Designing a minibinder against a flavodoxin-like protein

The target is a flavodoxin-like domain-containing protein from Candidatus Gottesmanbacteria.

Target sequence: MNNMLQKNYLVVYYSHTGNTERIANLISKYLDCDIEKIEDMKKRSGPMGYVLAGRDGLLKKLTNIGNIKNDPSSYKTIIIGTPVWVSVTPAVRTYLSLYGNKIKNAAFFCTMEGSGGKKAFQDMEVVYGKKPISTLEIKLNEIDKDQFEEKIKEFIRRIKTLKNLYYSK

Its site is a largely hydrophobic helical surface flanked by loops. The 83-residue binder meets it with two helices and a tail loop.

Starting binder: SKDAPEFKAVGELFAEVEQEVLEEVARYYREAGGPTPEARAKAKELLDFFNKMHRALQRYLADELKRRRAARAAGTTPPPSPF

The predicted pose of the binder on its target:
Amino acid sequence: MNNMLQKNYLVVYYSHTGNTERIANLISKYLDCDIEKIEDMKKRSGPMGYVLAGRDGLLKKLTNIGNIKNDPSSYKTIIIGTPVWVSVTPAVRTYLSLYGNKIKNAAFFCTMEGSGGKKAFQDMEVVYGKKPISTLEIKLNEIDKDQFEEKIKEFIRRIKTLKNLYYSK
Amino acid sequence: SKDAPEFKAVGELFAEVEQEVLEEVARYYREAGGPTPEARAKAKELLDFFNKMHRALQRYLADELKRRRAARAAGTTPPPSPF
Repeated sequence: MNNMLQKNYLVVYYSHTGNTERIANLISKYLDCDIEKIEDMKKRSGPMGYVLAGRDGLLKKLTNIGNIKNDPSSYKTIIIGTPVWVSVTPAVRTYLSLYGNKIKNAAFFCTMEGSGGKKAFQDMEVVYGKKPISTLEIKLNEIDKDQFEEKIKEFIRRIKTLKNLYYSK
Repeated sequence: SKDAPEFKAVGELFAEVEQEVLEEVARYYREAGGPTPEARAKAKELLDFFNKMHRALQRYLADELKRRRAARAAGTTPPPSPF
């Protein structure tokens, strides 16, 4: 039996300041699965980058992303993470726009200052075209206070125990 | 100082974003055939998010300037800003 039928999970994420990356790495560790960072080819640093990132999120713009390393069709479930300022980032929106039709099941997670996760997930669901099997919102103050472990465990439990795969083979 | 021209350029870029948002509101109304209740709700949602972005930008710029001034006094490079 080959890796094609044995690969259950892939974590895919965009991160700007490392918060989403920290959560993505932890999820990948708990699932013992592959992980991939989405590279946004536009510069998003500094004050100009901040305004452009906000504009692009607000106006639902796409971006240029780097070549992917892992074909999402090789996995039963893709776990997709985004930081949220206004809504989903252009990098994650673009990934879903390009590859969403290859994703059998998706779970979404985000890091956010205070709010916006539900809006981001709604926007991601529209681009993906299906409902996610589970969602996870983590606030930045929960990361700062190290108060997110139970939320991650419940998210992972839902991903593992849901019969969101319409075949059991 | 060196910050003033950059922050002026940021303000000019933000003014361009405001114009894009207003154009999007106008497009909502044109597609609806006028400012229907549905088009007004879409426009309000967009404008509410834009206003949140404006407030967040003001906080970010103040924090960024403070970080840059502190780094210059210490002879270091400021850490990346969060968002």

Target residues P47 to L59 form the middle of the site, with H16, T17, W85 and V86 in nearby loops. All structures and outcomes here are computed predictions, not laboratory measurements. Substitutions are always in the binder, and each candidate is made from, and compared with, the best design so far.

1. E6 and L61 rest on target P47, and Y60 covers target G46, P47 and Y50. What is the predicted verdict on E6A+Y60A+L61F? Result: Strongly detrimental. No reliable bound pose emerges. Losing the ring at 60 may uncover this patch, though the three effects cannot be separated.

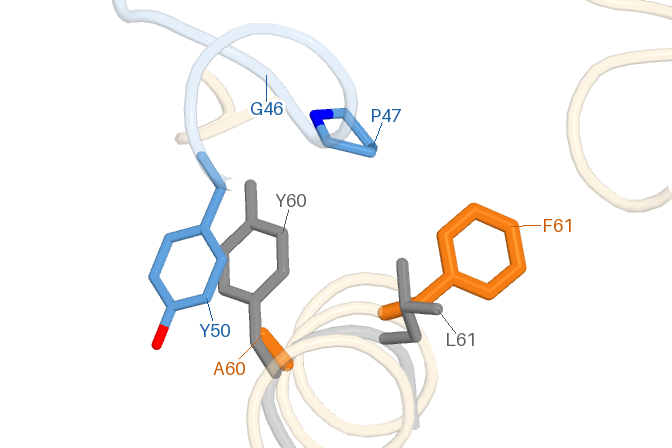
Y60A+L61F overlaid on the earlier pose, with old side chains gray, new ones orange and target G46, P47 and Y50 blue. The close-ups each come from a single predicted structure, whose polar contacts are dashed; the discussion ignores those that don't recur across predictions.

2. F14 touches target V51, E45 grazes target K119, and L61 meets target P47. Is F14Y+E45K+L61Y expected to strengthen, weaken or preserve binding? Result: Weakens it greatly, by this estimate. The binder's placement becomes uncertain. The added hydroxyls may suit these nonpolar partners poorly.

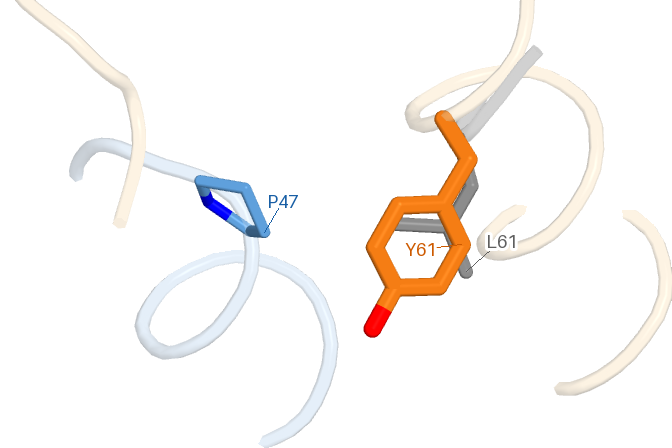
L61Y overlaid on the earlier pose, beside target P47.

3. L46 lies against target L58, Y60 covers target G46, P47 and Y50, and S81 brushes target T17. Tighter or looser binding after L46A+Y60F+S81M? Result: Much looser, as predicted here. There is no dependable pose to inspect, but alanine may be too short to reach target L58.

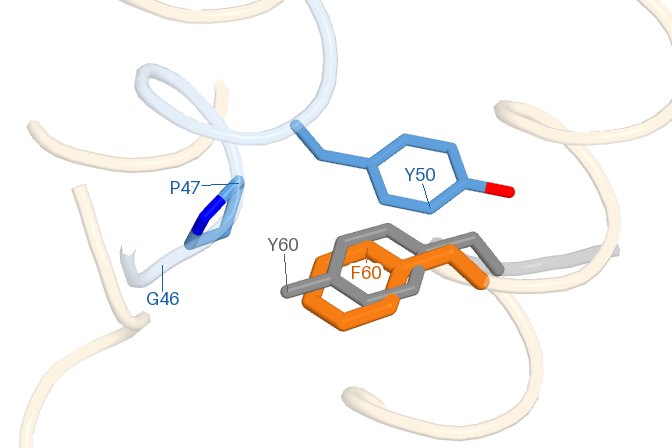
Y60F overlaid on the earlier pose, with target G46, P47 and Y50.

4. A9 just reaches target M48, and F50 presses on target L58. Predicted verdict on A9W+F50I? Result: Strongly detrimental. The complex cannot be modelled with confidence. Tryptophan may be too bulky, or isoleucine may fail to replace the ring at 50.

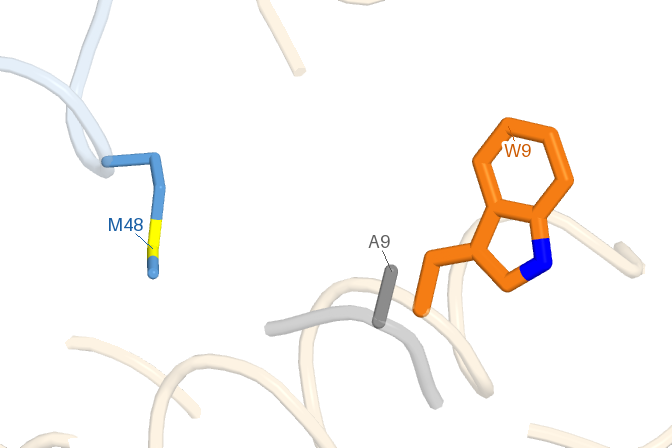
A9W beside target M48.

5. In the second helix, M53 touches target V51, G54 and W85, and Y60 covers target G46, P47 and Y50. In the tail, P82 grazes target T17. Does M53F+Y60F+P82N strengthen, weaken or preserve binding? Result: Strengthens it, by this estimate, and all three substitutions carry forward. F53 contacts target Y50, V51, G54 and V86, F60 keeps target P47 and Y50, and N82 still only grazes target T17. Binder F83 gains target G49, while binder A56 leaves target W85. A rigid ring may fill the space over target G54 better than methionine, though no substitution can be credited alone.

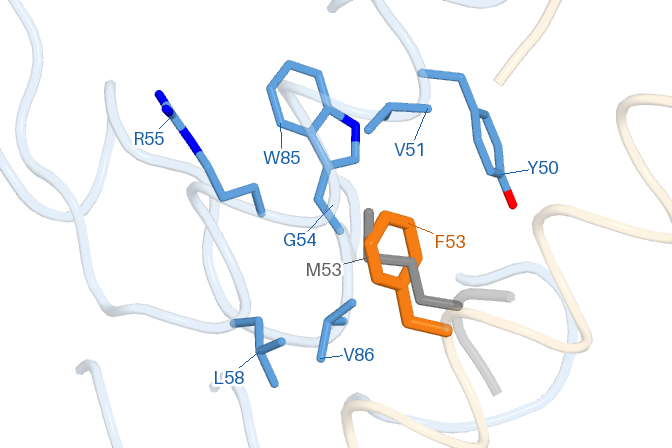
M53F among target Y50, V51, G54, W85 and V86.

6. V10 sits on target P47 and M48, L46 on target L58, and F60 on target P47 and Y50. Tighter or looser predicted binding after V10L+L46G+F60Y? Result: Much looser. No trustworthy pose remains. Glycine removes a hydrophobic side chain and may also destabilize the second helix.

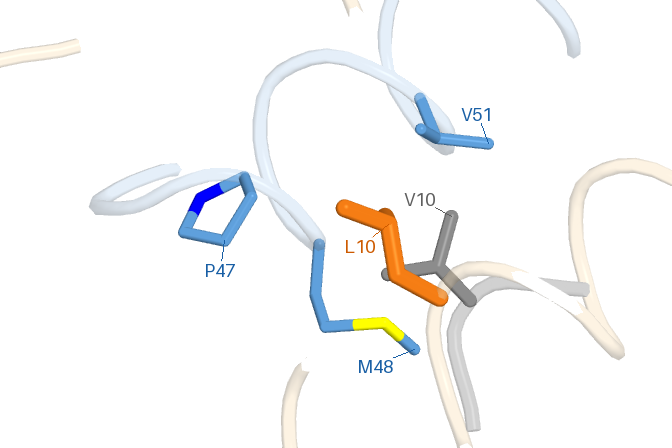
V10L near target P47, M48 and V51.

7. F49 touches target V86 and K119, while F83 nestles among target H16, R44, G49, Y50, A53 and W85. Predicted verdict on F49P+F83P? Result: Detrimental. P49 meets target L58 instead, P83 has no lasting contact, and binder E20 loses its salt bridge to target R55. Proline probably cannot replace either broad ring, and at 49 it may distort the helix.

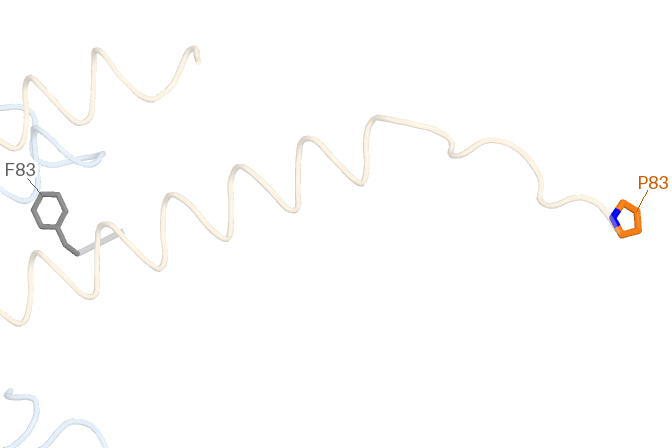
F83P with the old binder overlaid on the new pose and no target residue near enough to draw.

8. E6 rests on target P47, E45 has no stable partner, and L57 touches target Y50 and V51. Does E6A+E45Y+L57M strengthen, weaken or preserve binding? Result: Weakens it greatly, by this estimate. A6 loses its contact, Y45 reaches target K119, and M57 keeps leucine's partners. Binder F14 gains target V51, and binder F53 loses target Y50. These modest shifts do not explain so large a drop.

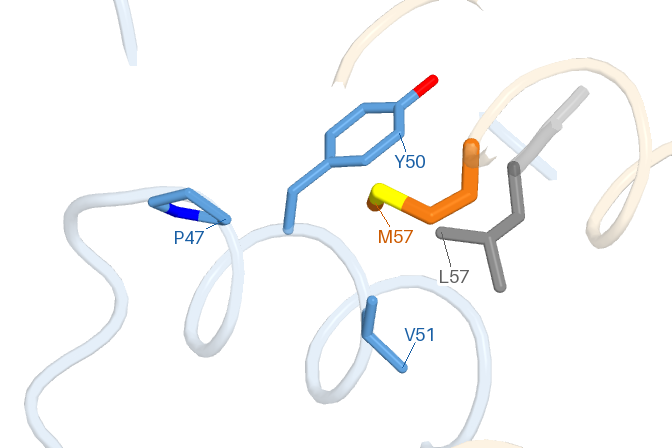
L57M with target P47, Y50 and V51.

9. F50 leans on target L58, and L57 on target Y50 and V51. Tighter or looser predicted binding after F50L+L57M? Result: Much looser. The binder cannot be placed reliably. Both replacements are hydrophobic, which suggests that shape matters too.

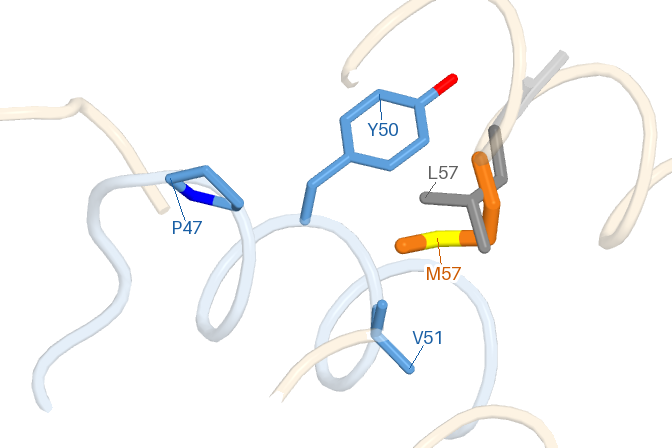
L57M overlaid on the earlier pose, with target P47, Y50 and V51.

10. L13 contacts target M48, V51 and L52, F60 covers target P47 and Y50, and F83 fills the pocket around target H16 and W85. Predicted verdict on L13E+F60Y+F83P? Result: Detrimental. E13 keeps its neighbours and adds a salt bridge to target R55, and Y60 hydrogen-bonds to the backbone of target G46, but P83 retains only target Y50. The emptied pocket, or a charge among nonpolar residues, may outweigh the new bonds.

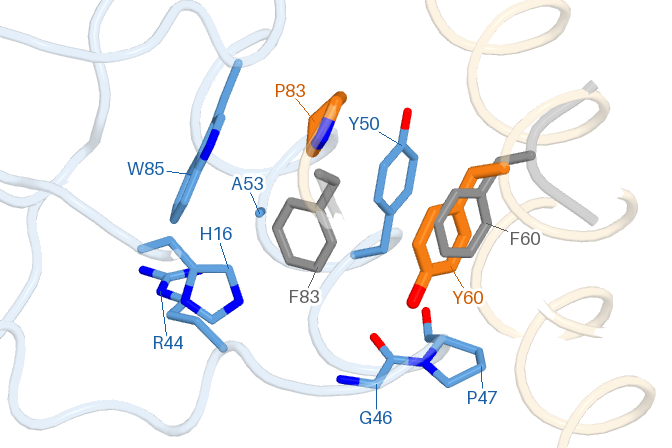
F60Y+F83P with target H16, G46, P47, Y50 and W85.

11. F60 lies on target P47 and Y50, and F83 occupies its pocket, reaching target R44 and G49. Does F60Y+F83Y strengthen, weaken or preserve binding? Result: Weakens it, by this estimate. Y60 adds target G46, while Y83 stays in the pocket but loses target R44 and G49. Neither hydroxyl gains a hydrogen bond to the target, so shielding them from water may carry a cost.

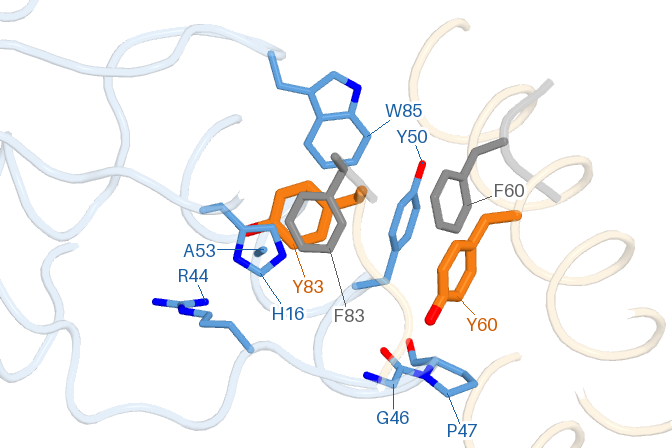
F60Y+F83Y with target H16, R44, G46, P47, Y50 and W85.

12. A9 grazes target M48, E20 pairs with target R55 and touches target L59, and L46 meets target L58. Tighter or looser predicted binding after A9G+E20A+L46F? Result: Much looser. No convincing pose is found. Alanine cannot form the salt bridge, glycine may loosen the first helix, and phenylalanine may crowd target L58.

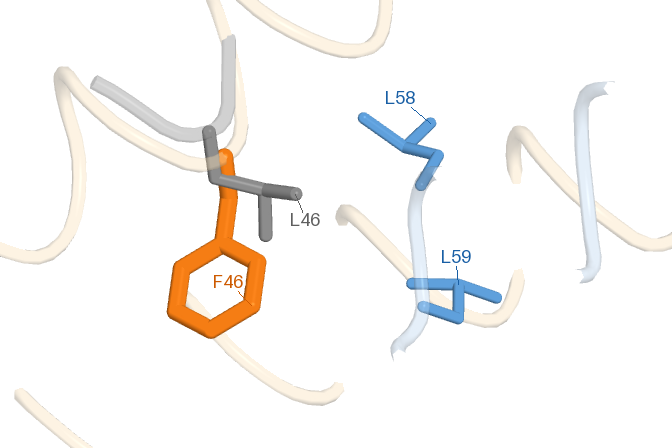
L46F overlaid on the earlier pose, near target L58 and L59.

13. A9 lightly touches target M48, and F50 rests on target L58. Predicted verdict on A9V+F50L? Result: Strongly detrimental. The bound arrangement is again uncertain. The same happens in candidates 4 and 9, pointing to a need for the ring at 50, although it is never replaced alone.

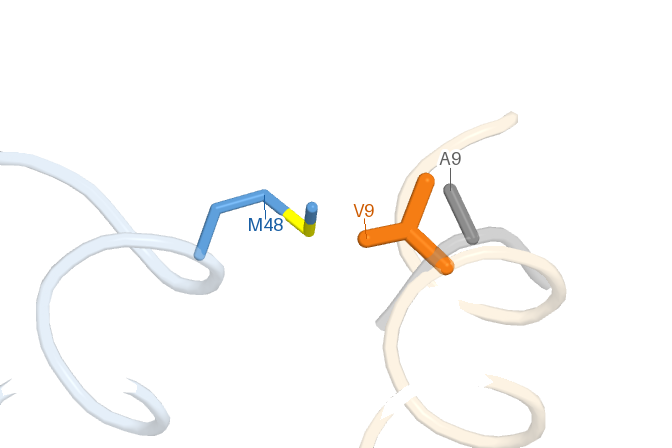
A9V overlaid on the earlier pose, beside target M48.

14. V21 brushes target L58 and L59, E45 has no stable partner, and L61 touches target P47. Does V21M+E45Y+L61F strengthen, weaken or preserve binding? Result: Weakens it greatly, by this estimate. As with the earlier aromatic replacements at 61, no reliable pose emerges, so room there may be limited.

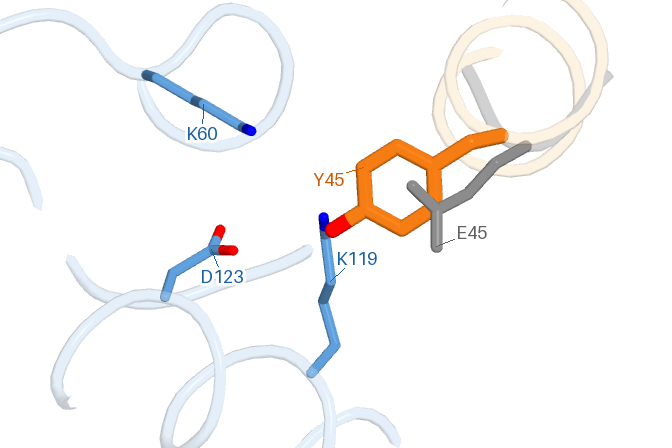
E45Y overlaid on the earlier pose, with target K60, K119 and D123.

15. K42 makes no lasting contact, F49 touches target V86 and K119, and F60 covers target P47 and Y50. Tighter or looser predicted binding after K42R+F49K+F60Y? Result: Looser. R42 remains unengaged, K49 only skims target L58, V86 and D123, and Y60 adds target G46. Lost hydrophobic packing at 49 may outweigh new hydrogen bonds elsewhere to target S115 and Y50.

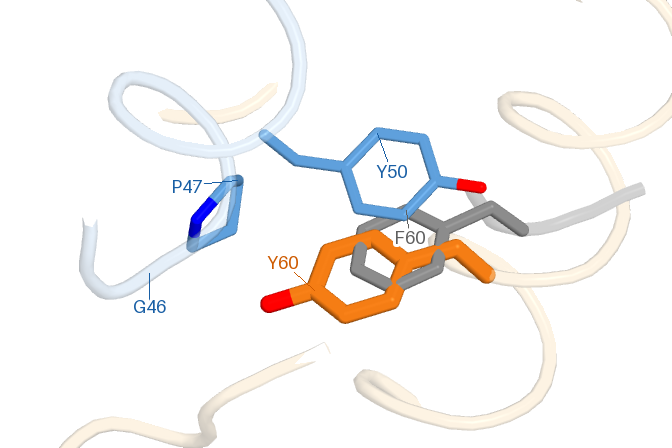
F60Y with target G46, P47 and Y50.

16. A9 grazes target M48, and F83 sits among target H16, R44, G49, Y50, A53 and W85. Predicted verdict on A9I+F83W? Result: Beneficial, and both substitutions are kept. I9 settles against target M48. W83 retains all those pocket partners except target R44, and its backbone hydrogen-bonds to target T17. Both larger side chains may bury more nonpolar surface, but their shares are unknown. Binder F53 loses target Y50, so that contact appears dispensable.

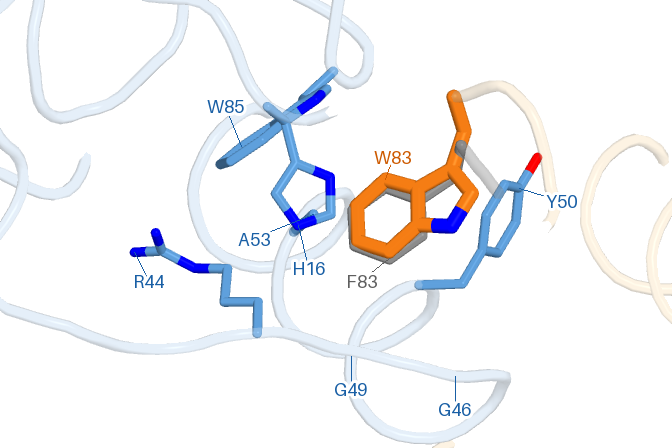
F83W among target H16, G49, Y50, A53 and W85.

The best design overall is candidate 16, which carries A9I+M53F+Y60F+P82N+F83W and is predicted to bind far better than the start.

Final binder: SKDAPEFKIVGELFAEVEQEVLEEVARYYREAGGPTPEARAKAKELLDFFNKFHRALQRFLADELKRRRAARAAGTTPPPSNW

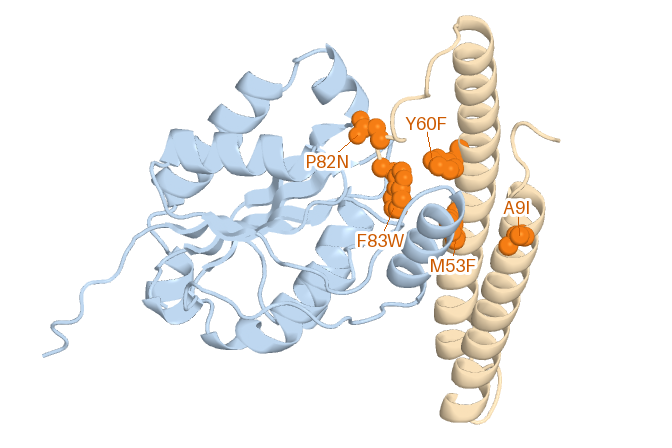
The final complex, with the target pale blue, the binder pale orange and side chains that differ from the start as orange spheres.

What does this target want from a binder? Along the first helix, the predictions favor hydrophobic side chains: F7, I9, V10 and L13 together cover target P47, M48, V51 and L52. Further along, V17 rests on target R55 and the acidic E20 forms a salt bridge with it.

In the second helix, they favor L46 and F50 against target L58, F49 against target V86 and K119, and F53 over target V51, G54 and V86. L57 and F60 extend this nonpolar face across target P47, Y50 and V51. In the tail, they favor a large aromatic such as W83 in the pocket by target H16 and W85, next to a polar N82, which in the final model hydrogen-bonds to target T17 and N19.

The predictions disfavor resizing L46, removing the ring at 49, 50 or 83, placing aromatics at 61, and putting glycine or proline into the helices. Candidates with methionine at 57, tyrosine at 83 or a return to tyrosine at 60 also fare worse. Every candidate combines substitutions, so these preferences are inferred from patterns, with none tested in isolation.